Biochemist: The target is a tautomerase cis-CaaD-like domain-containing protein from Agaricineae, possibly just one domain of it: MSSPWPSEVQDCFVSIKPDLESDFTPAAYNKLLNTLFPVNTPYTVFPQVHRHEDHILPSARTTFTVYYKKSPVFLLDLHSQANLARTSAREVADEHVRTHIRDLLPYCPLPKLHAISAFGTRLAFYTVTPGPGSAILPAKATPSEFPTTGVTPADWWDGDLLEEDGASRLQEAVKEIRTQCENL

The starting design is a 69-residue minibinder: GFRRLYEYLKSLNEEEQREVIFEFLERFAEKYGIDEDEAENSAELFFEAGYTLEEIVKILKFLVDMYEN

Where does it sit?

Structural biologist: Its third and fourth helices lie across a target strand carrying Phe46, Pro47 and Val49. Binder helix 3 reaches target Ala27 and Arg51, the following loop meets target Asn30, and helix 4 spans from target Val39 to Lys70. All structures and outcomes here are model predictions, untested by experiment.

Biochemist: Let's compare each variant with the best design so far, the parent. What happens with binder Arg3 to Glu and Leu45 to Asp?

Structural biologist: The pair is predicted to be neutral, so the parent stays. Position 3 has no lasting contact with the target either way. Leu45 rests on target Pro47 and Val49, whereas Asp touches Gln48 and Val49, hydrogen-bonds to the Val49 backbone and forms a salt bridge with Arg51. Other contacts appear nearby, but binder Asn41 loses its hydrogen bond to that arginine, so gains and losses may cancel.

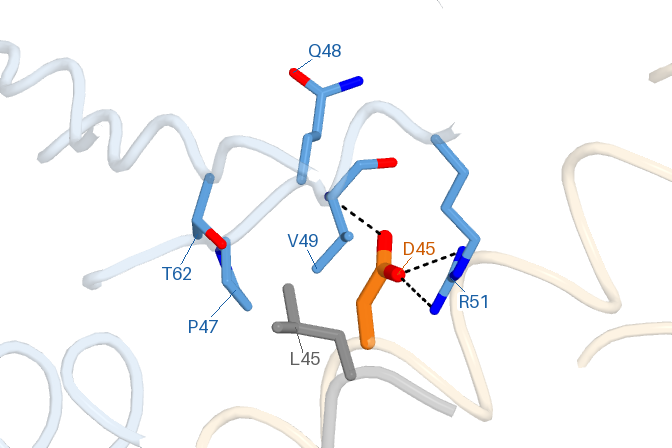
Binder Leu45 to Asp, with the old side chain in gray, the new one in orange, and target residues including Val49 and Arg51 in blue. These views use one predicted model apiece and draw its polar contacts as dashes; the description keeps to bonds found in a majority of the models.

Biochemist: And Leu45 to Asp with Met66 to Ile?

Structural biologist: The predicted effect is negative. Asp45 again pairs with target Arg51, and both side chains at binder position 66 touch target Lys70. Since Asp was tolerated before, suspicion falls on Ile, whose branching near the backbone suits helices less well, but the contacts don't explain the drop.

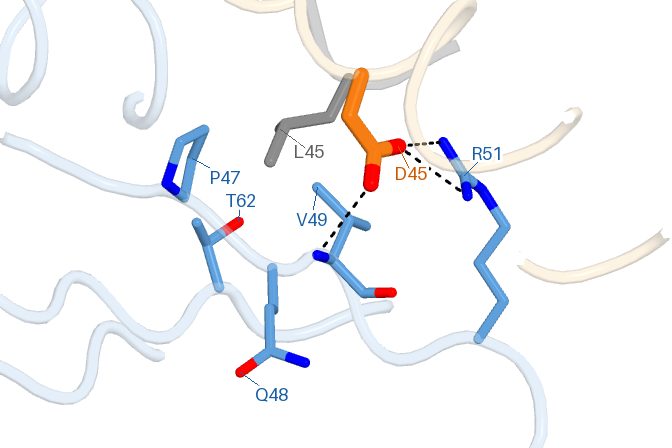
Binder Leu45 to Asp beside target Pro47, Val49 and Arg51.

Biochemist: What about Ala49 to Lys and Met66 to Lys?

Structural biologist: That is predicted to be strongly deleterious. In the parent these positions touch target Ala27 and Lys70, respectively, but the variant cannot be placed reliably on the target. One new charge might face nonpolar surface and the other repel Lys70, though that is conjecture.

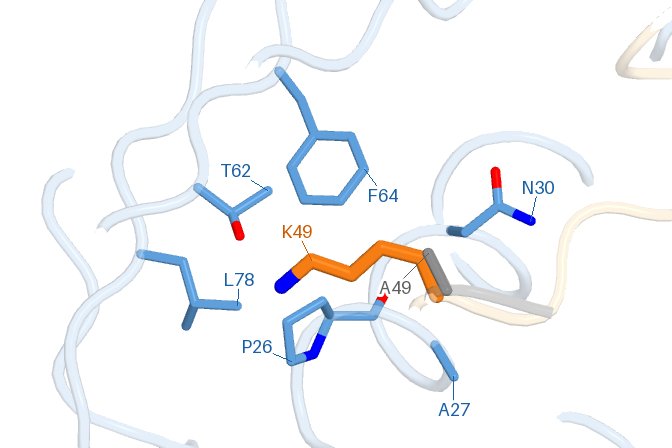
Binder Ala49 to Lys, overlaid on the parent's pose, near target Pro26, Ala27 and Phe64.

Biochemist: How do Glu44 to Gln and Ala49 to Met fare?

Structural biologist: They are predicted to be neutral and aren't kept. Met49 trades alanine's contact with target Ala27 for a nonpolar patch of Pro26, Pro47 and Phe64. Position 44 stops grazing target Arg51, and the hydrogen bonds from binder Asn41 to Arg51 and binder Glu55 to target Asn30 disappear, perhaps offsetting the extra packing.

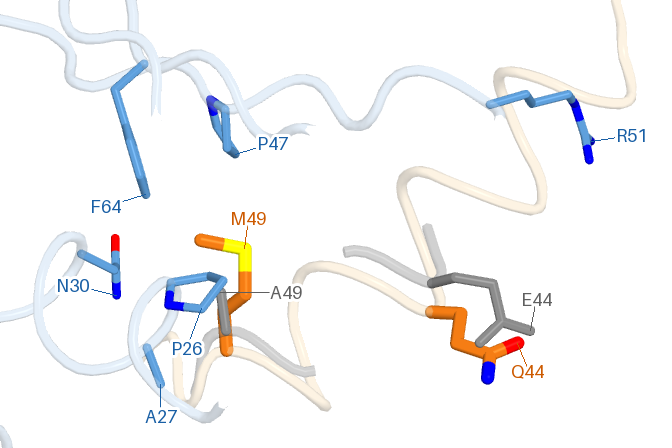
Binder Ala49 to Met and Glu44 to Gln, with target Pro26, Pro47, Arg51 and Phe64.

Biochemist: Take Leu45 to Asp, Ala49 to Leu and Ile59 to Val together.

Structural biologist: The predicted effect is positive, and this becomes the parent. Leu49 leaves target Ala27 for Pro26 and Pro47, while its backbone hydrogen-bonds to Asn30. Asp45 pairs with target Arg51, and Val59 keeps isoleucine's contact with target Phe46. Binder Tyr51 gains a bond to the target Val45 backbone, although Asn41 and Glu55 lose their hydrogen bonds. Covering two proline rings with leucine plausibly helps, but no substitution is isolated.

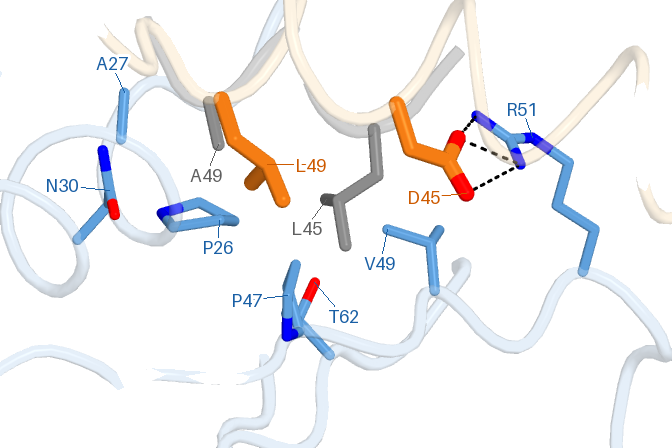
Binder Ala49 to Leu and Leu45 to Asp, with target Pro26, Asn30, Pro47 and Arg51.

Biochemist: What about Tyr51 to Phe, Glu55 to Thr and Val59 to Ser?

Structural biologist: This variant is predicted to be deleterious. Phe51 still lies against target Asn30 and Pro47, but without the hydroxyl it loses the hydrogen bonds to Asn30 and the Val45 backbone. Thr55 hardly reaches target Asn34 and Val39, which Glu touched, and Ser59 puts a polar group against target Phe46. Any of these could contribute.

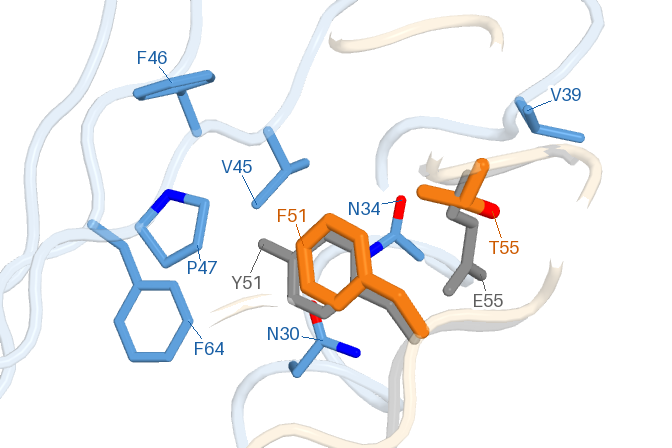
Binder Tyr51 to Phe and Glu55 to Thr, with target Asn30, Asn34, Val39 and Val45.

Biochemist: And Glu44 to Asp with Gly50 to Gln?

Structural biologist: The pair is predicted to be beneficial, and both carry forward. Gly50 only brushed target Asn30, whereas Gln has a side chain to lay against Ala27. Asp44 comes just within reach of target Arg51. Binder Leu49 also gains target Thr62 and Phe64, and Asp45 bonds to the target Val49 backbone, suggesting that helix 3 seats better.

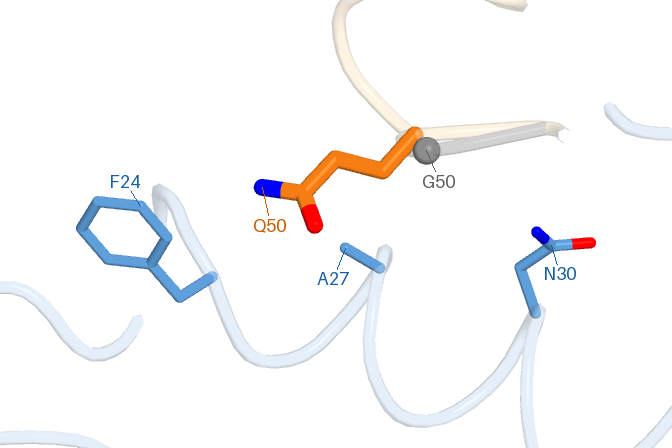
Binder Gly50 to Gln near target Phe24, Ala27 and Asn30.

Biochemist: What do Leu49 to Val and Glu55 to Leu do?

Structural biologist: Their predicted effect is negative. Leu49 touches target Pro26, Pro47, Val49, Thr62 and Phe64, and the shorter valine keeps only Pro47 of these. Leu55 lies against target Asn34 and Val39 but cannot make glutamate's hydrogen bond to Asn30, and binder Tyr51 loses its bond there too. Poorer filling and lost polar contacts may both matter.

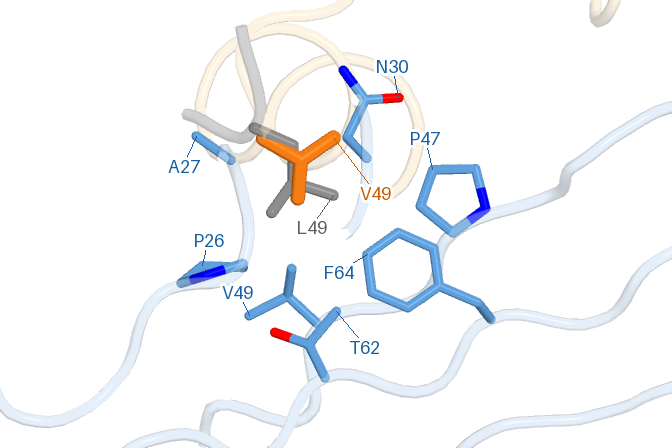
Binder Leu49 to Val among target Pro26, Pro47, Val49, Thr62 and Phe64.

Biochemist: How about Asp45 to Ala, Leu49 to Phe and Asn69 to His?

Structural biologist: That combination is predicted to be deleterious. Phe49 covers the same patch as leucine but loses the backbone hydrogen bond to target Asn30. Ala45 gives up both the salt bridge to target Arg51 and the bond to the Val49 backbone. Binder position 69 grazes target Lys70 either way, so the helix 3 changes seem the likelier causes.

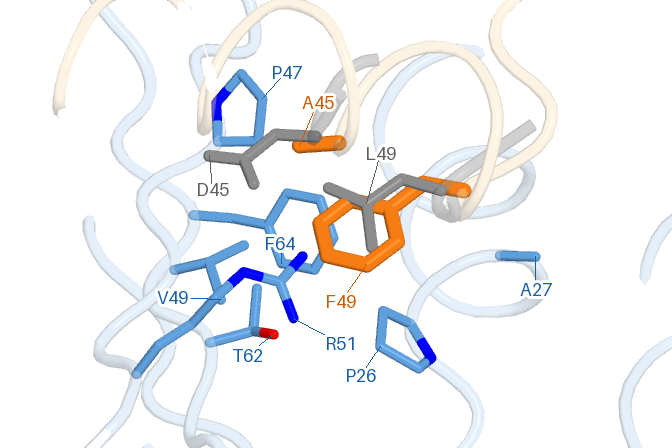
Binder Leu49 to Phe and Asp45 to Ala, with target Pro26, Val49, Arg51 and Phe64.

Biochemist: And Ser42 to Leu with Lys61 to Gln?

Structural biologist: The predicted effect is strongly positive, making this the parent. Ser42 had no persistent contact, but Leu reaches target Phe46 and Pro47, extending the nonpolar interface. Position 61 stays off the target, so leucine is the likelier contributor, though the two aren't separated. The gain comes despite binder Tyr51 losing its bond to target Asn30, and binder Glu54 leaving target Val39.

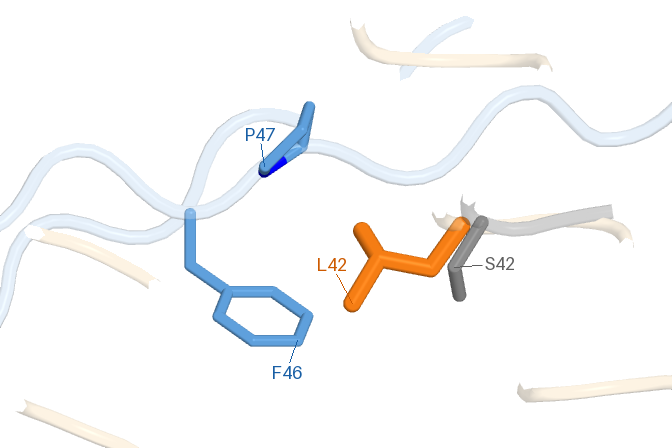
Binder Ser42 to Leu beside target Phe46 and Pro47.

Biochemist: What happens with Asp45 to Glu, Leu49 to Val and Gln50 to Met?

Structural biologist: They are predicted to be strongly deleterious. Glu45 keeps the charge and touches target Pro47 and Val49, yet loses the salt bridge and backbone bond, perhaps because its extra length misplaces the carboxylate. Valine at binder 49 loses target Pro47, Val49 and Thr62, along with the hydrogen bond to Asn30. Met50 touches target Ala27 as Gln did.

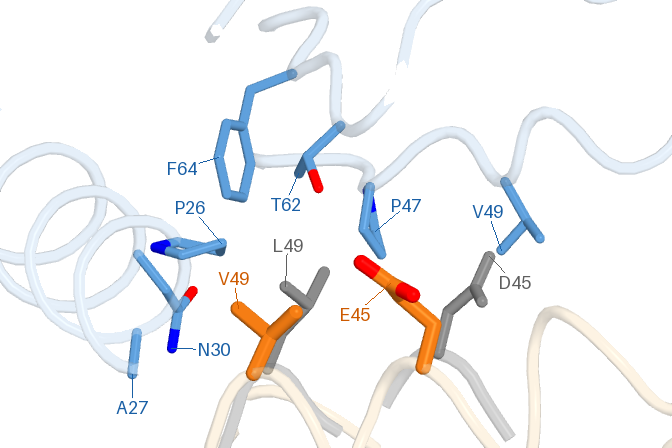
Binder Leu49 to Val and Asp45 to Glu, with target Pro26, Pro47, Val49 and Thr62.

Biochemist: And Asp45 to Glu with Phe62 to Trp?

Structural biologist: Here the predicted effect is negative. Trp62 retains phenylalanine's contacts with target Thr44, Phe46 and Tyr67, adding a hydrogen bond to the target Lys69 backbone. Glu45 holds on to the target Val49 backbone this time but again misses Arg51, a loss that may outweigh anything tryptophan offers.

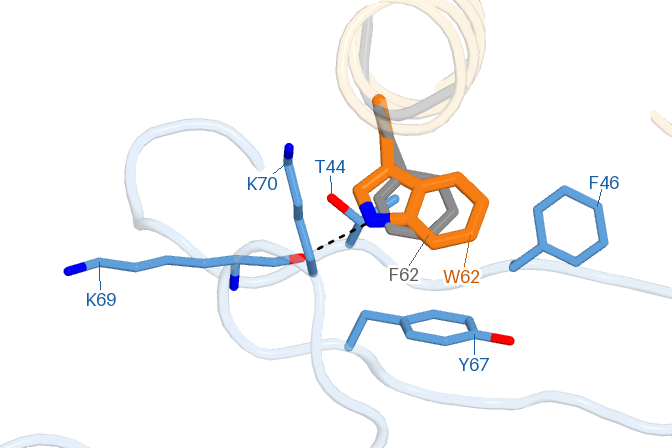
Binder Phe62 to Trp near target Thr44, Phe46, Tyr67 and Lys69.

Biochemist: Consider Leu42 to Ile, Gln50 to Met and Leu63 to Phe.

Structural biologist: A large negative effect is predicted. Ile42 loses leucine's hold on target Phe46 and Pro47, suggesting that shape matters as well as hydrophobicity. Met50 adds target Phe24 to the Ala27 contact. Phe63 meets target Phe46 as Leu did, but binder Phe62 no longer touches that ring, possibly through crowding.

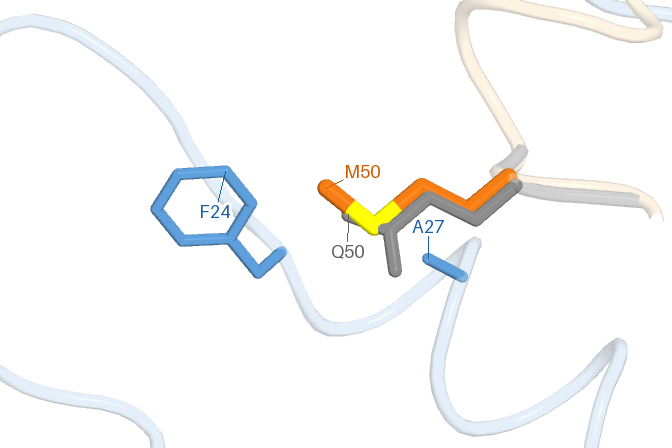
Binder Gln50 to Met beside target Phe24 and Ala27.

Biochemist: What about Asp45 to Ser and the binder's own Phe46 to Asn?

Structural biologist: This pair is predicted to be strongly deleterious. Ser45 keeps the bond to the target Val49 backbone but has no charge for Arg51. Binder Phe46 rested on target Pro47, while Asn finds no stable partner. Binder Leu42, Leu49 and Gln50 lose target Pro47, Thr62 and Ala27, respectively, as though this whole stretch loosens.

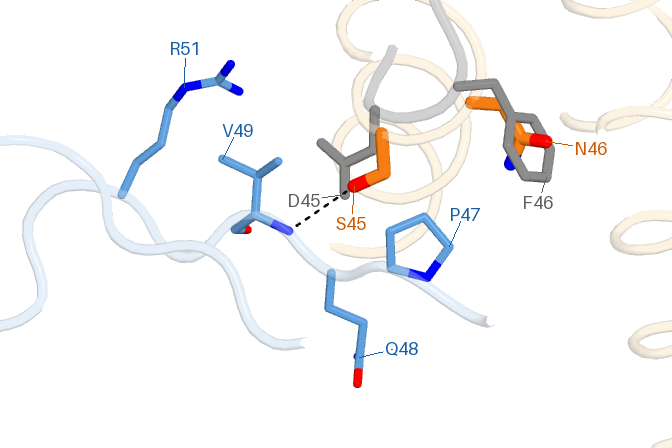
Binder Asp45 to Ser and Phe46 to Asn, with target Pro47, Gln48, Val49 and Arg51.

Biochemist: How do Tyr51 to Ile and Glu55 to Leu compare with the parent?

Structural biologist: Their predicted effect is strongly negative. Ile51 still touches target Asn30 but loses Pro47 and the bond to the Val45 backbone. Leu55 preserves contact with target Asn34 and Val39 without bonding to Asn30. Binder Leu42 and Phe46 also come off target Pro47, so the tyrosine may help organize its neighbors, although both substitutions could be responsible.

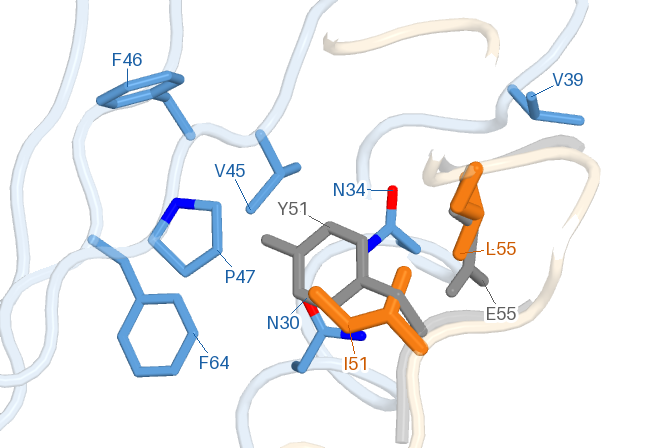
Binder Tyr51 to Ile and Glu55 to Leu, with target Asn30, Asn34, Val45 and Pro47.

Biochemist: And Phe62 to Ala with Leu63 to Ile?

Structural biologist: That variant is predicted to be deleterious. Ala62 still touches target Thr44 and Phe46 but falls short of Tyr67, while position 63 stays on target Phe46. Binder Met66 picks up Tyr67 and binder Val59 reaches Thr44, apparently without making up for the missing ring.

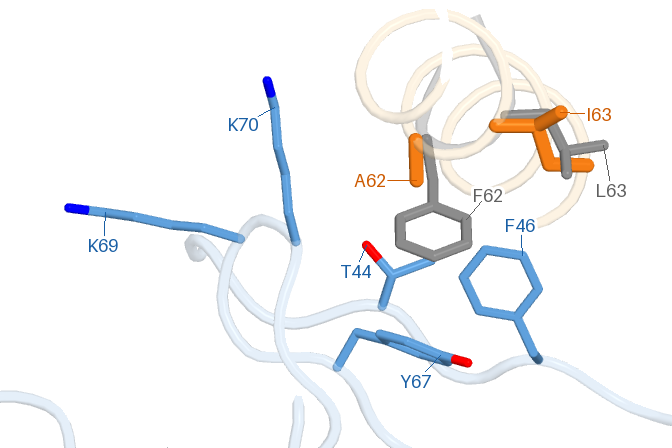
Binder Phe62 to Ala and Leu63 to Ile, with target Thr44, Phe46 and Tyr67.

Biochemist: What about Asp45 to Met, Glu48 to Ala and Asn69 to Lys?

Structural biologist: The predicted effect is negative. In the parent, Asp45 and Glu48 both form salt bridges with target Arg51, and this variant removes them. Met45 lies along target Pro47, Gln48 and Val49 without the backbone bond, and Ala48 only skims Ala27. Binder position 69 also loses its backbone bond to target Lys70. Added packing seems a poor exchange for these polar contacts.

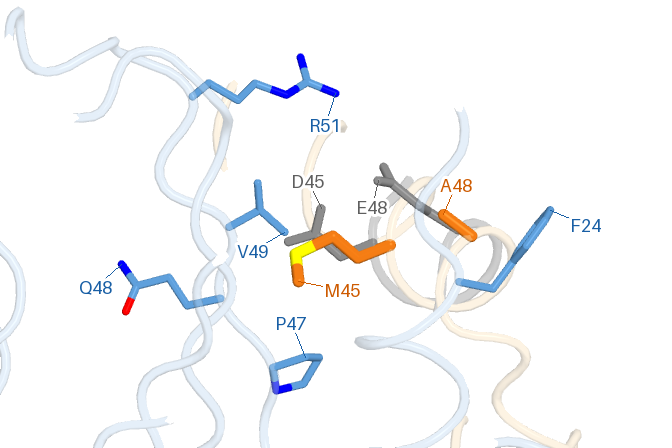
Binder Asp45 to Met and Glu48 to Ala, with target Pro47, Gln48, Val49 and Arg51.

Biochemist: Which design comes out best overall?

Structural biologist: The current parent, which is predicted to be far better than the start. It carries Ser42 to Leu, Glu44 to Asp, Leu45 to Asp, Ala49 to Leu, Gly50 to Gln, Ile59 to Val and Lys61 to Gln: GFRRLYEYLKSLNEEEQREVIFEFLERFAEKYGIDEDEAENLADDFFELQYTLEEIVKVLQFLVDMYEN

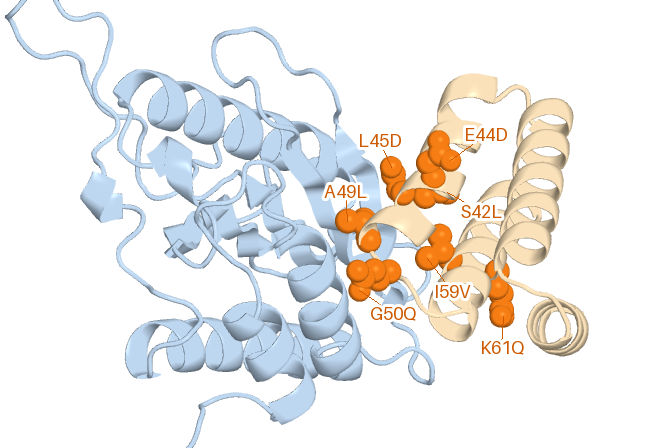
The final complex, with the target in pale blue, the binder in pale orange and side chains that differ from the start as orange spheres.

Biochemist: So what does this target want from a binder?

Structural biologist: The predictions favor a nonpolar cover over target Phe46 and Pro47, supplied by binder Leu42, Phe46, Val59, Phe62 and Leu63, with Leu49 extending to target Pro26, Thr62 and Phe64.

Around it they favor well-placed polar groups: binder Asp45 and Glu48 for target Arg51, Gln50 against target Ala27, and Glu55 for target Asn30. The target's backbone offers further hydrogen bonds, at Val49 to binder Asp45, at Val45 to binder Tyr51, and at Val39, Thr41 and Tyr43 to binder Lys58, which is never varied.

In the binder, they disfavor Ile at 42, Val at 49, lysines at 49 and 66, removing the rings at 46, 51 or 62, and replacing Asp45 once it is established, even with Glu. Because the substitutions come in groups, each single-position preference remains an inference.